# Binder substitutions against Persicimonas caeni gamma-glutamylcyclotransferase

Target, gamma-glutamylcyclotransferase from Persicimonas caeni: MTVRTEQMTRLFVYGTLRPSESRWPAIEEFVARAEPAKLEGFRMHALPEGYPAIEPGQGEVIGTLLHLEPALVVAALAKADQIEGYIEGSPDSLYERVVVDVGGADAYTYVYHPNRRDHLHTRGRLIESGDWLNRG

Starting minibinder: MKFEDLSPKAKKLMILDMIFDLDPSIDPEPMMKRMAKIRSGFTPQEEKDYKEMKRQYLLVINEALQ

A model of the two together, with the target as the first chain:
């Protein structure tokens, strides 16, 4: 089947892009509304570089579901990709943008790039709460 | 409103914001820190004017990226 789907306008953020966090000002003008949310089936580490990263695993991640302005979604994702260091098709990306299920709705989120899993596991510190804002 | 109607601080921030949007090689962290410092000094009127102008620019940027 070749039917195109609607452009995804939901973005789940769990770290520095959450409202009131350091990188929120870079994306806030794209956001129509934000609501608390959880992502199941992922676990979070704090990286020594000063930001969190998630990967598939047992756990849940506490975050915010952003509803992007539909008229701005292309620009919003381009900006988020730049901030997260995602370059489509690049093995050197810092994060990878993927589609996940958040409370029964599809959303984009940024997971740590698979090529960096050794760094995550050797230098990362598990955040047992799953919440960047409660990382101990 | 027009770009020339912005305060000097808001003009500076808008130029940096556009450079940040247009050059994917810019390191986000030092740029965002610089922009946050300028924005932290805005009056309520400067914040309102900046948001209005930025909304206009973002619509144009979004169209250009499609």
């Amino acid at each position: 089947m070749t039917v195109r789907t609607e452009q995804m306008t939901r973005l789940f953020v769990y770290g520095t892009l959450r409202p009131s966090e350091s990188r929120w000002p870079a994306i806030e003008e794209f956001v129509a509304r934000a609501e608390p949310a959880k992502l199941e089936g992922f676990r979070m580490h704090a990286l020594p570089e000063g930001y969190p990263a998630i990967e598939p695993g047992q756990g849940e991640v506490i975050g915010t579901l952003l509803h992007l302005e539909p008229a701005l979604v292309v620009a919003a994702l381009a900006k988020a990709d730049q901030i997260e260091g995602y370059i489509e098709g690049s093995p050197d990306s810092l994060y990878e943008r993927v589609v996940v299920d958040v409370g029964g709705a599809d959303a984009y989120t940024y997971v740590y790039h698979p090529n960096r899993r050794d760094h995550l596991h050797t230098r990362g510190r598990l955040i047992e709460s799953g919440d960047w804002l409660n990382r101990g | 409103m027009k770009f020339e109607d912005l305060s000097p601080k808001a003009k500076k921030l808008m130029i940096l914001d556009m450079i940040f949007d247009l050059d994917p090689s810019i390191d986000p962290e030092p740029m965002m820190k610089r922009m946050a410092k300028i924005r932290s000094g805005f009056t309520p009127q400067e914040e309102k004017d900046y948001k209005e102008m930025k909304r206009q620019y973002l619509l144009v940027i979004n169209e250009a990226l499609q």

All structures and binding effects described here were computed, and none was measured in a laboratory.

## Phe20Asn/Asn62Pro

Carrying Phe20Asn/Asn62Pro, the binder was predicted to bind far worse than the starting sequence, which remained the parent. No reliable complex emerged. In the parent, Phe20 of binder helix 1 lay against target Lys79 and Gln82, while Asn62 of helix 3 hydrogen-bonded to the target backbone at Ala71, Val73, Val74 and Ala75. Proline cannot donate hydrogen bonds and distorts helices, and asparagine lacks phenylalanine's broad surface, so either substitution could have been responsible.

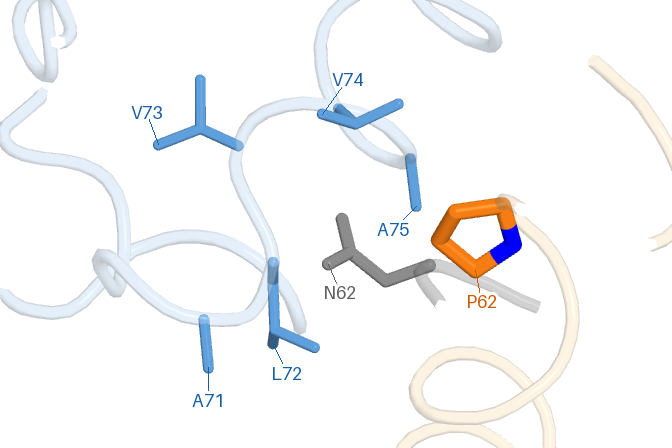
Asn62Pro beside target Ala71 through Ala75, with the old side chain gray, the new one orange and target residues blue. Dashes in these pictures mark polar contacts in a single prediction; only those that persist from model to model count as bonds in the text.

## Asp21Gly/Glu29Trp/Lys54Thr

The sequence containing Asp21Gly/Glu29Trp/Lys54Thr bound far more loosely than the parent in the prediction and was dropped. Each original residue had formed a salt bridge: binder Asp21 with target Lys79, binder Glu29 with target Arg23, and binder Lys54 with target Glu29. Neutralizing one on each binder helix plausibly removed too much charge pairing, though the variant's placement was too uncertain to inspect.

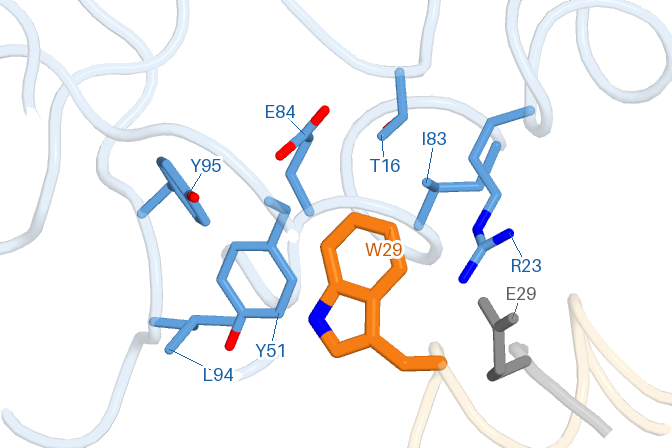
Binder Glu29Trp with target residues including Arg23, Tyr51, Ile83 and Glu84.

## Phe42Leu/Leu59Ile

The computed binding outcome for Phe42Leu/Leu59Ile was a gain over the parent. Ile59 in binder helix 3 rested on target Leu72 as leucine had, preserving a hydrophobic pairing, and loop position 42 made no lasting target contact with either residue. Elsewhere, binder Met32 reached target Ile83, and binder Arg39 and Lys51 formed salt bridges with target Glu28. A small repositioning may have helped, but neither substitution could be credited alone. This variant became the parent sequence.

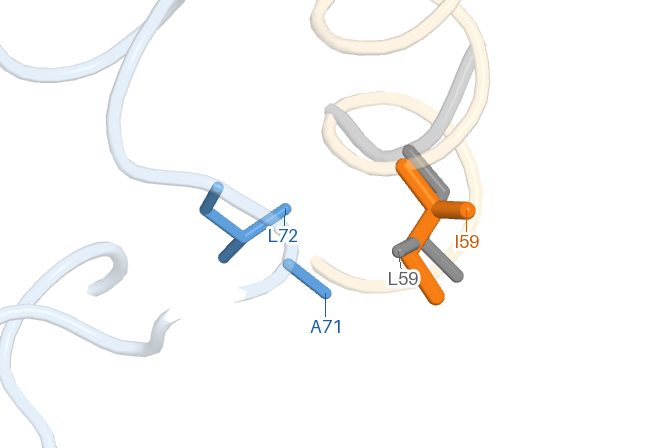
Leu59Ile next to target Ala71 and Leu72.

## Lys2Glu/Lys54Asn

Once the binder acquired Lys2Glu/Lys54Asn, the complex was expected to be more stable, and both substitutions were carried forward. Binder position 2 stayed off the interface. Asn54 only grazed target Glu29, giving up the lysine's salt bridge, which was evidently dispensable here. Binder Asp17 gained a salt bridge to target Lys79, and backbone hydrogen bonding with target Gln82 shifted from binder Phe20 to Asp23 and Pro24. These distant changes may have compensated for the lost bridge.

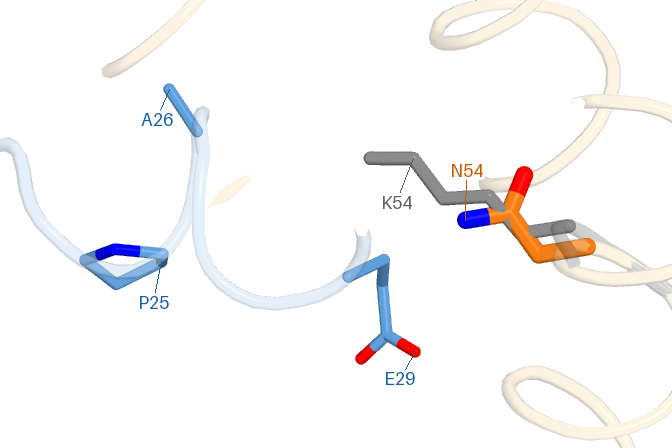
Lys54Asn near target Pro25, Ala26 and Glu29.

## Lys51Asn/Asn62Met

With Lys51Asn/Asn62Met, predicted binding was severely impaired relative to the parent, which was kept. The variant had no dependable position on the target. Asparagine at binder position 51 could not reproduce the salt bridge to target Glu28, and methionine at 62 offered hydrophobic bulk where an amide had bonded to the target backbone. Leaving those backbone groups without a partner was a likely cost.

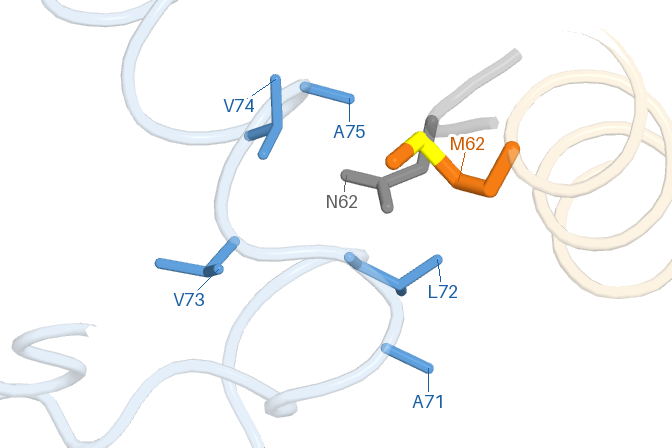
Asn62Met by target Ala71 through Ala75, with the variant laid onto the earlier design's pose.

## Met18Val/Glu29Asp/Tyr50Phe

The sequence containing Met18Val/Glu29Asp/Tyr50Phe was modelled as binding more tightly and became the parent. Asp29 in binder helix 2 kept the salt bridge to target Arg23 with a shorter side chain. Binder positions 18 and 50 had no sustained target contact before or after. Binder Phe20 gained a backbone hydrogen bond with target Lys79, while the binder's Asp17, Pro24 and Met32 lost their links to target Lys79, Gln82 and Ile83, respectively. The contacts did not explain the gain.

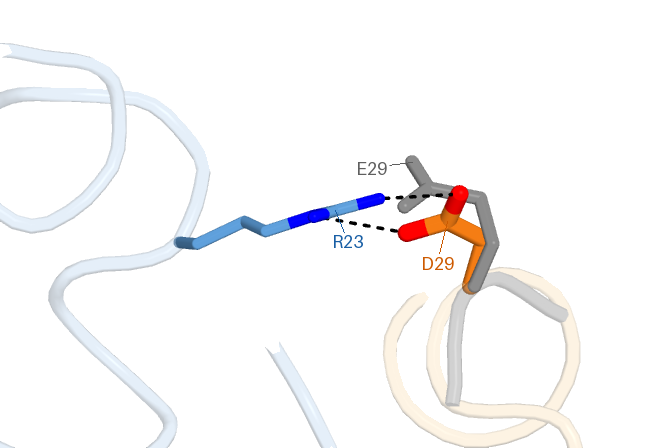
Binder Glu29Asp opposite target Arg23.

## Asp23Asn/Arg55Lys/Asn62Tyr

Against this parent, Asp23Asn/Arg55Lys/Asn62Tyr gave a large predicted loss and was set aside. Binder Tyr62 still leaned on target Leu72 and Ala75 but made none of asparagine's hydrogen bonds, and nearby binder Leu58 and Leu65 lost contact with those same residues. The ring may have been too bulky to let helix 3 sit closely. Binder Lys55 kept arginine's salt bridge to target Glu69, whereas binder Asn23 lost the backbone hydrogen bond with target Gln82. New salt bridges to target Glu28 did not make up the difference.

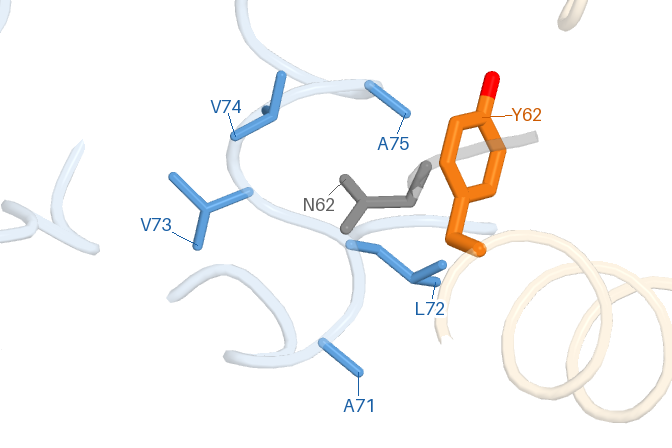
Asn62Tyr against target Ala71 through Ala75.

## Ile26Leu/Asn62Ile/Gln66Ile

On acquiring Ile26Leu/Asn62Ile/Gln66Ile, the binder was expected to form a far less stable complex, so the parent stood. No trustworthy binding geometry was obtained. Binder loop residue Ile26 had made a backbone hydrogen bond with target Gln82, and terminal Gln66 had touched target Val74. Isoleucine might seem suited to the target's valines and alanines, but at position 62 it could not satisfy the backbone groups among them.

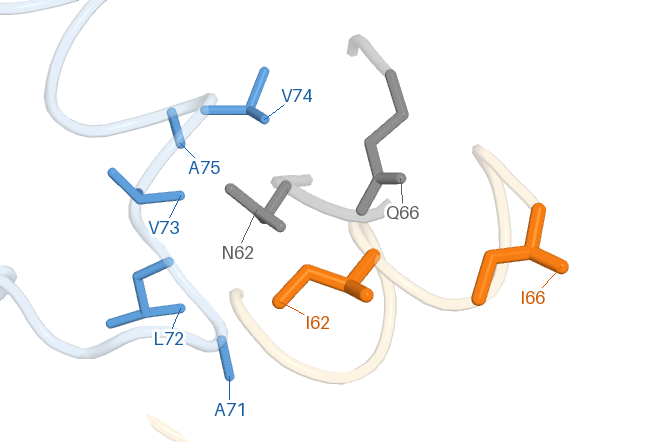
Asn62Ile and Gln66Ile near target Ala71 through Ala75, with the variant laid onto the earlier design's pose.

## Phe20Leu/Pro24Gln

Carrying Phe20Leu/Pro24Gln, the binder was far weaker than the parent in predicted binding and was not retained. Binder Leu20 still lay against target Lys79 and Gln82, with its backbone hydrogen bond moving from the former to the latter. Binder Gln24 made fuller contact with Gln82 than proline had. These contacts gave no clear reason for the loss; a smaller hydrophobic surface or a floppier loop without proline could have contributed.

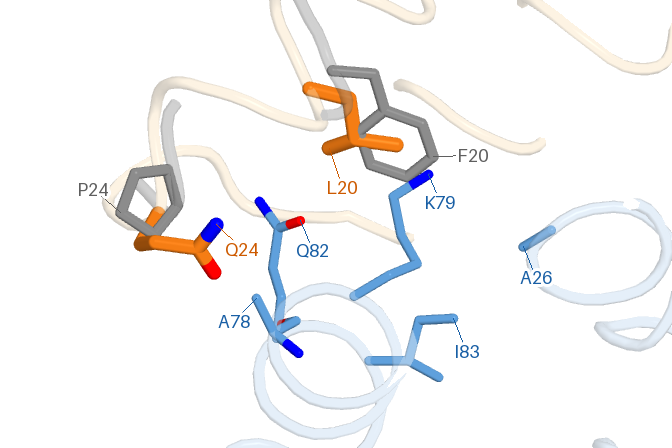
Phe20Leu and Pro24Gln around target Ala78, Lys79, Gln82 and Ile83.

## Ile26Tyr/Arg55Ile

The sequence containing Ile26Tyr/Arg55Ile was predicted to bind much more loosely than the parent and was discarded. Binder Ile55 exchanged the salt bridge to target Glu69 for hydrophobic contact with target Leu72. Binder Tyr26 preserved the backbone hydrogen bond with target Gln82, but binder Phe20 moved from Gln82 toward target Ala26, and binder Pro28 left target Ile83. Both the missing charge and this rearrangement may have counted against it.

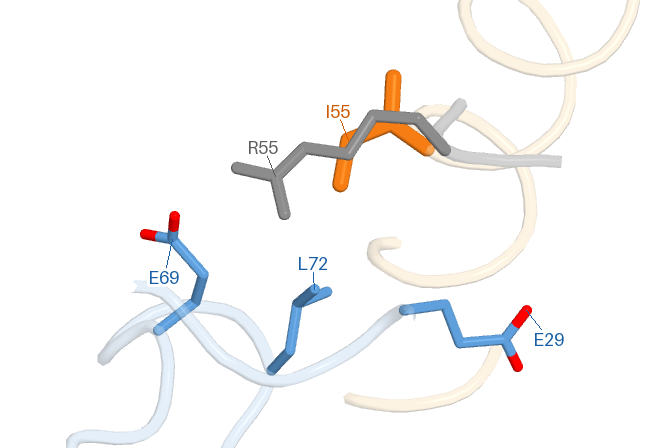
Arg55Ile with target Glu29, Glu69 and Leu72.

## Ile26Asn/Gln66Ser

The modelled result for Ile26Asn/Gln66Ser was a large loss of binding, leaving the parent in place. Binder Asn26 no longer held target Gln82, the short Ser66 scarcely reached target Val74, and binder Leu58 came away from target Leu72. Since the bond at position 26 involved backbone, isoleucine may have served to shape the loop, in a way that tyrosine had not fully matched either.

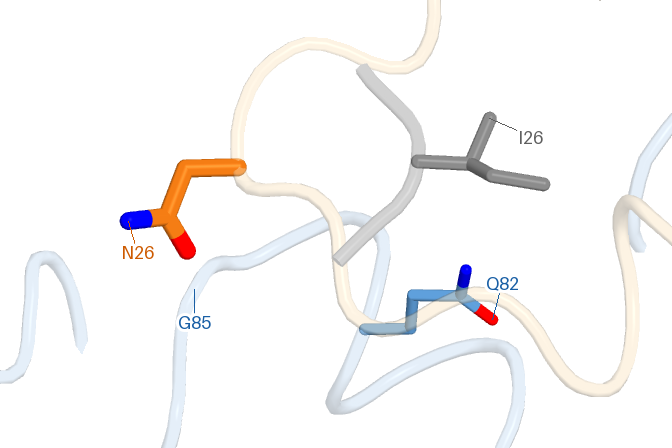
Ile26Asn near target Gln82 and Gly85, with the old binder laid onto the new pose.

## Asp23Glu/Asn62His

With Asp23Glu/Asn62His, the complex was expected to be much less stable than the parent's, and the variant was dropped. Its orientation on the target was unresolved. Glutamate kept the charge of binder Asp23 but lengthened a side chain in the loop bonded to target Gln82. Histidine can form hydrogen bonds, yet its ring probably could not copy the geometry of the Asn62 amide.

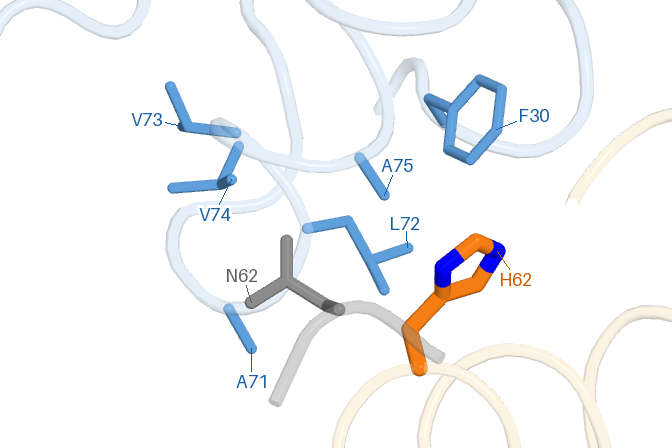
Asn62His with target Phe30 and Ala71 through Ala75.

## Asp21Ala/Ile26Val

Carrying Asp21Ala/Ile26Val, the binder was impaired in predicted binding, though less than in the other losses so far, and the parent was kept. Binder Ala21 lost the salt bridge to target Lys79, and binder Val26 only brushed target Gln82. Binder Asp17 took over the pairing with Lys79, and binder Phe20 and Met32 gained contact with target Ile83. That compensation, or valine's resemblance to isoleucine, may have limited the damage.

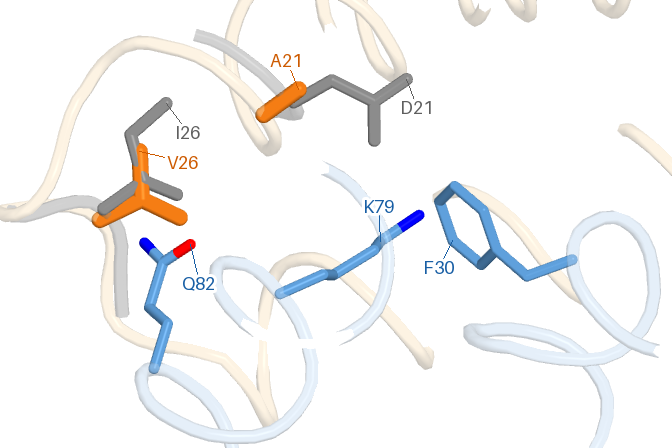
Ile26Val and Asp21Ala with target Phe30, Lys79 and Gln82.

## Met32Gln/Lys51Arg

The sequence containing Met32Gln/Lys51Arg bound far more loosely in the prediction and did not replace the parent. Met32 in binder helix 2 had covered target Arg23 and Ala26; glutamine hydrogen-bonded to Arg23 but abandoned Ala26, and binder Pro28 lost target Ile83. Binder Arg51 formed salt bridges to target Glu28 and Glu29, where lysine had by then made little contact. The added polar interactions apparently did not repay the lost hydrophobic packing.

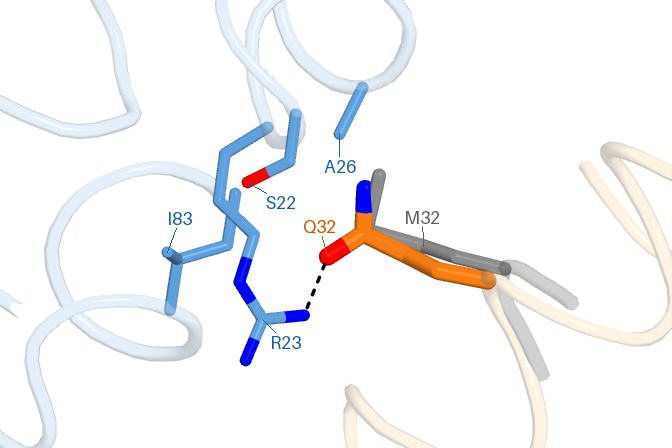
Met32Gln among target Ser22, Arg23, Ala26 and Ile83.

## Phe20Tyr/Asn62His

Compared with the parent, Phe20Tyr/Asn62His produced a large computed loss and was rejected. No credible docked arrangement was found. Tyrosine added only a hydroxyl to the binder ring that met target Lys79 and Gln82. Histidine at binder position 62 had already accompanied a similar loss, making it the likelier cause and leaving tyrosine's own effect unknown.

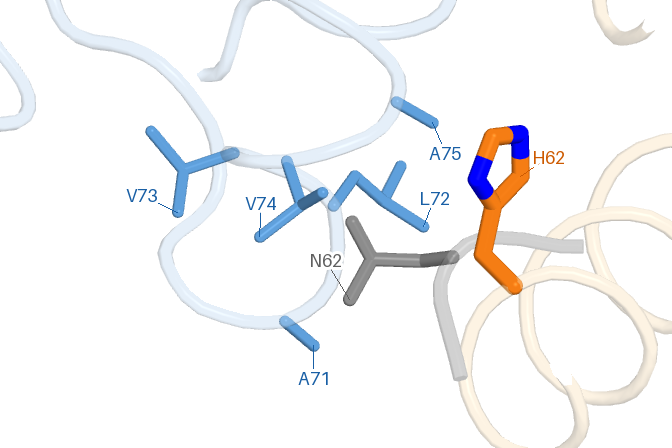
Asn62His beside target Ala71 through Ala75, with the variant laid onto the earlier design's pose.

## Phe20Ile/Asn62Gln

Given Phe20Ile/Asn62Gln, the binder was expected to form a far less stable complex, and the parent was retained. The variant could not be placed reliably. Glutamine preserved the amide at binder position 62, but its extra methylene may have overshot the target backbone. Isoleucine also removed the flat ring facing target Lys79 and Gln82, so the two effects could not be separated.

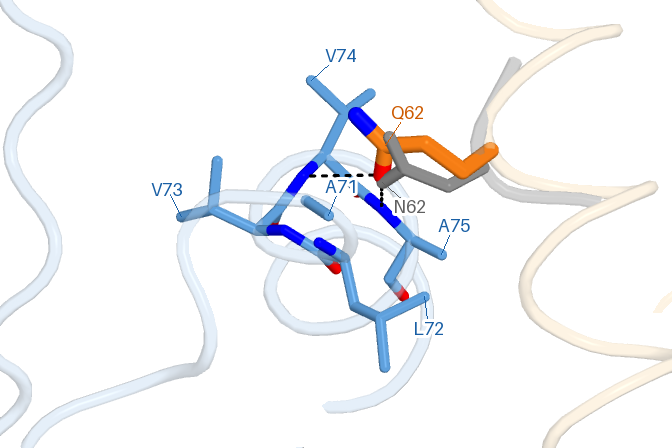
Asn62Gln alongside target Ala71 through Ala75.

## Lys51Arg/Leu58Glu/Asn62Asp

With Lys51Arg/Leu58Glu/Asn62Asp, predicted binding fell far below the parent's, and the variant was abandoned without a well-defined complex. Binder Glu58 put a charge where leucine had nestled against target Phe30 and Leu72. Binder Asp62 matched asparagine's size but lacked its side-chain hydrogen bond donor. Either seemed more damaging than the conservative change at peripheral position 51.

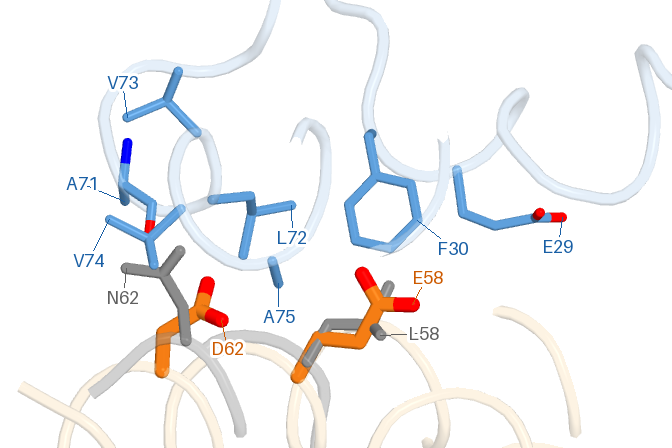
Asn62Asp and Leu58Glu with target Glu29, Phe30 and Ala71 through Ala75, the variant laid onto the earlier design's pose.

## Ile26Ala/Arg55Lys

The sequence containing Ile26Ala/Arg55Lys was predicted to bind much more loosely, so the parent stayed. Binder Ala26 lost the backbone hydrogen bond and only skimmed target Gln82 and Ile83, while binder Asp21 lost its salt bridge to target Lys79. This again suggested that isoleucine supported the surrounding structure. Binder Lys55 lost target Glu69, although it had held that residue in an earlier variant, so lysine appeared a less dependable partner than arginine.

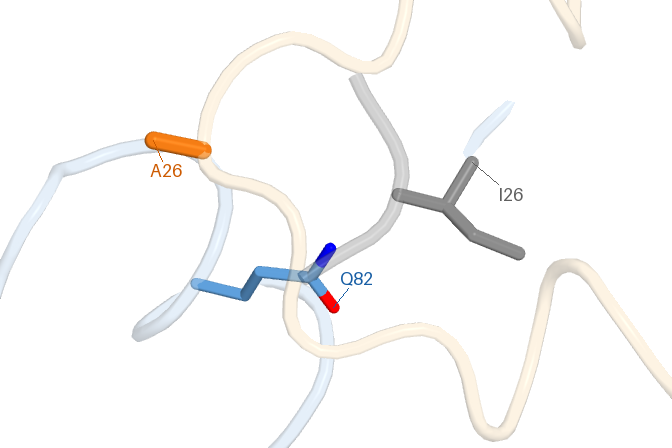
Ile26Ala near target Gln82, with the old binder laid onto the new pose.

## The resulting design

The best design carried Lys2Glu/Met18Val/Glu29Asp/Phe42Leu/Tyr50Phe/Lys54Asn/Leu59Ile. It was predicted to bind far better than the starting sequence, with a confidently modelled interface.

Final sequence: MEFEDLSPKAKKLMILDVIFDLDPSIDPDPMMKRMAKIRSGLTPQEEKDFKEMNRQYLIVINEALQ

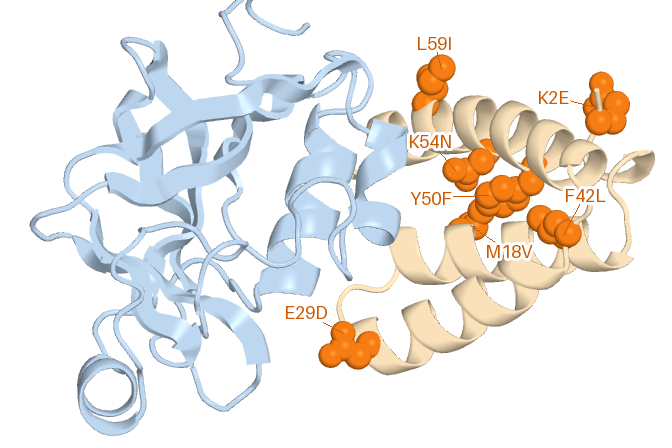
The whole final complex, with the target pale blue, the binder pale orange and side chains that differ from the start as orange spheres.

## What the predictions favored at this site

The clearest preference was for asparagine at binder position 62, bonding to the target backbone where the Ala71 loop entered a helix. Every variant replacing it fared far worse, although each carried other substitutions too. Around it, the predictions favored hydrophobic side chains: binder Leu58 on target Phe30 and Leu72, Ile59 on Leu72, and Leu65 on Ala75, with binder Gln66 reaching target Val74.

Along the target helix bearing Lys79, Gln82 and Ile83, they favored the binder's aromatic Phe20, an intact loop with Asp23, Pro24 and Ile26 supporting backbone hydrogen bonds, and Pro28 against Ile83. Binder Met32 supplied nonpolar cover for target Arg23 and Ala26. Complementary charges completed the interface: acidic binder positions 21 and 29 faced target Lys79 and Arg23, while binder Arg39 and Arg55 faced target Glu29 and Glu69.

The predictions argued against replacing Asn62, Phe20 or Ile26, even with similar residues, against making positions 32 or 58 polar, and against stripping several charge pairs together. Extra salt bridges to target Glu28 did not rescue variants that had lost central contacts. The gains came from combinations of modest interface substitutions and changes away from the target that left those central residues in place.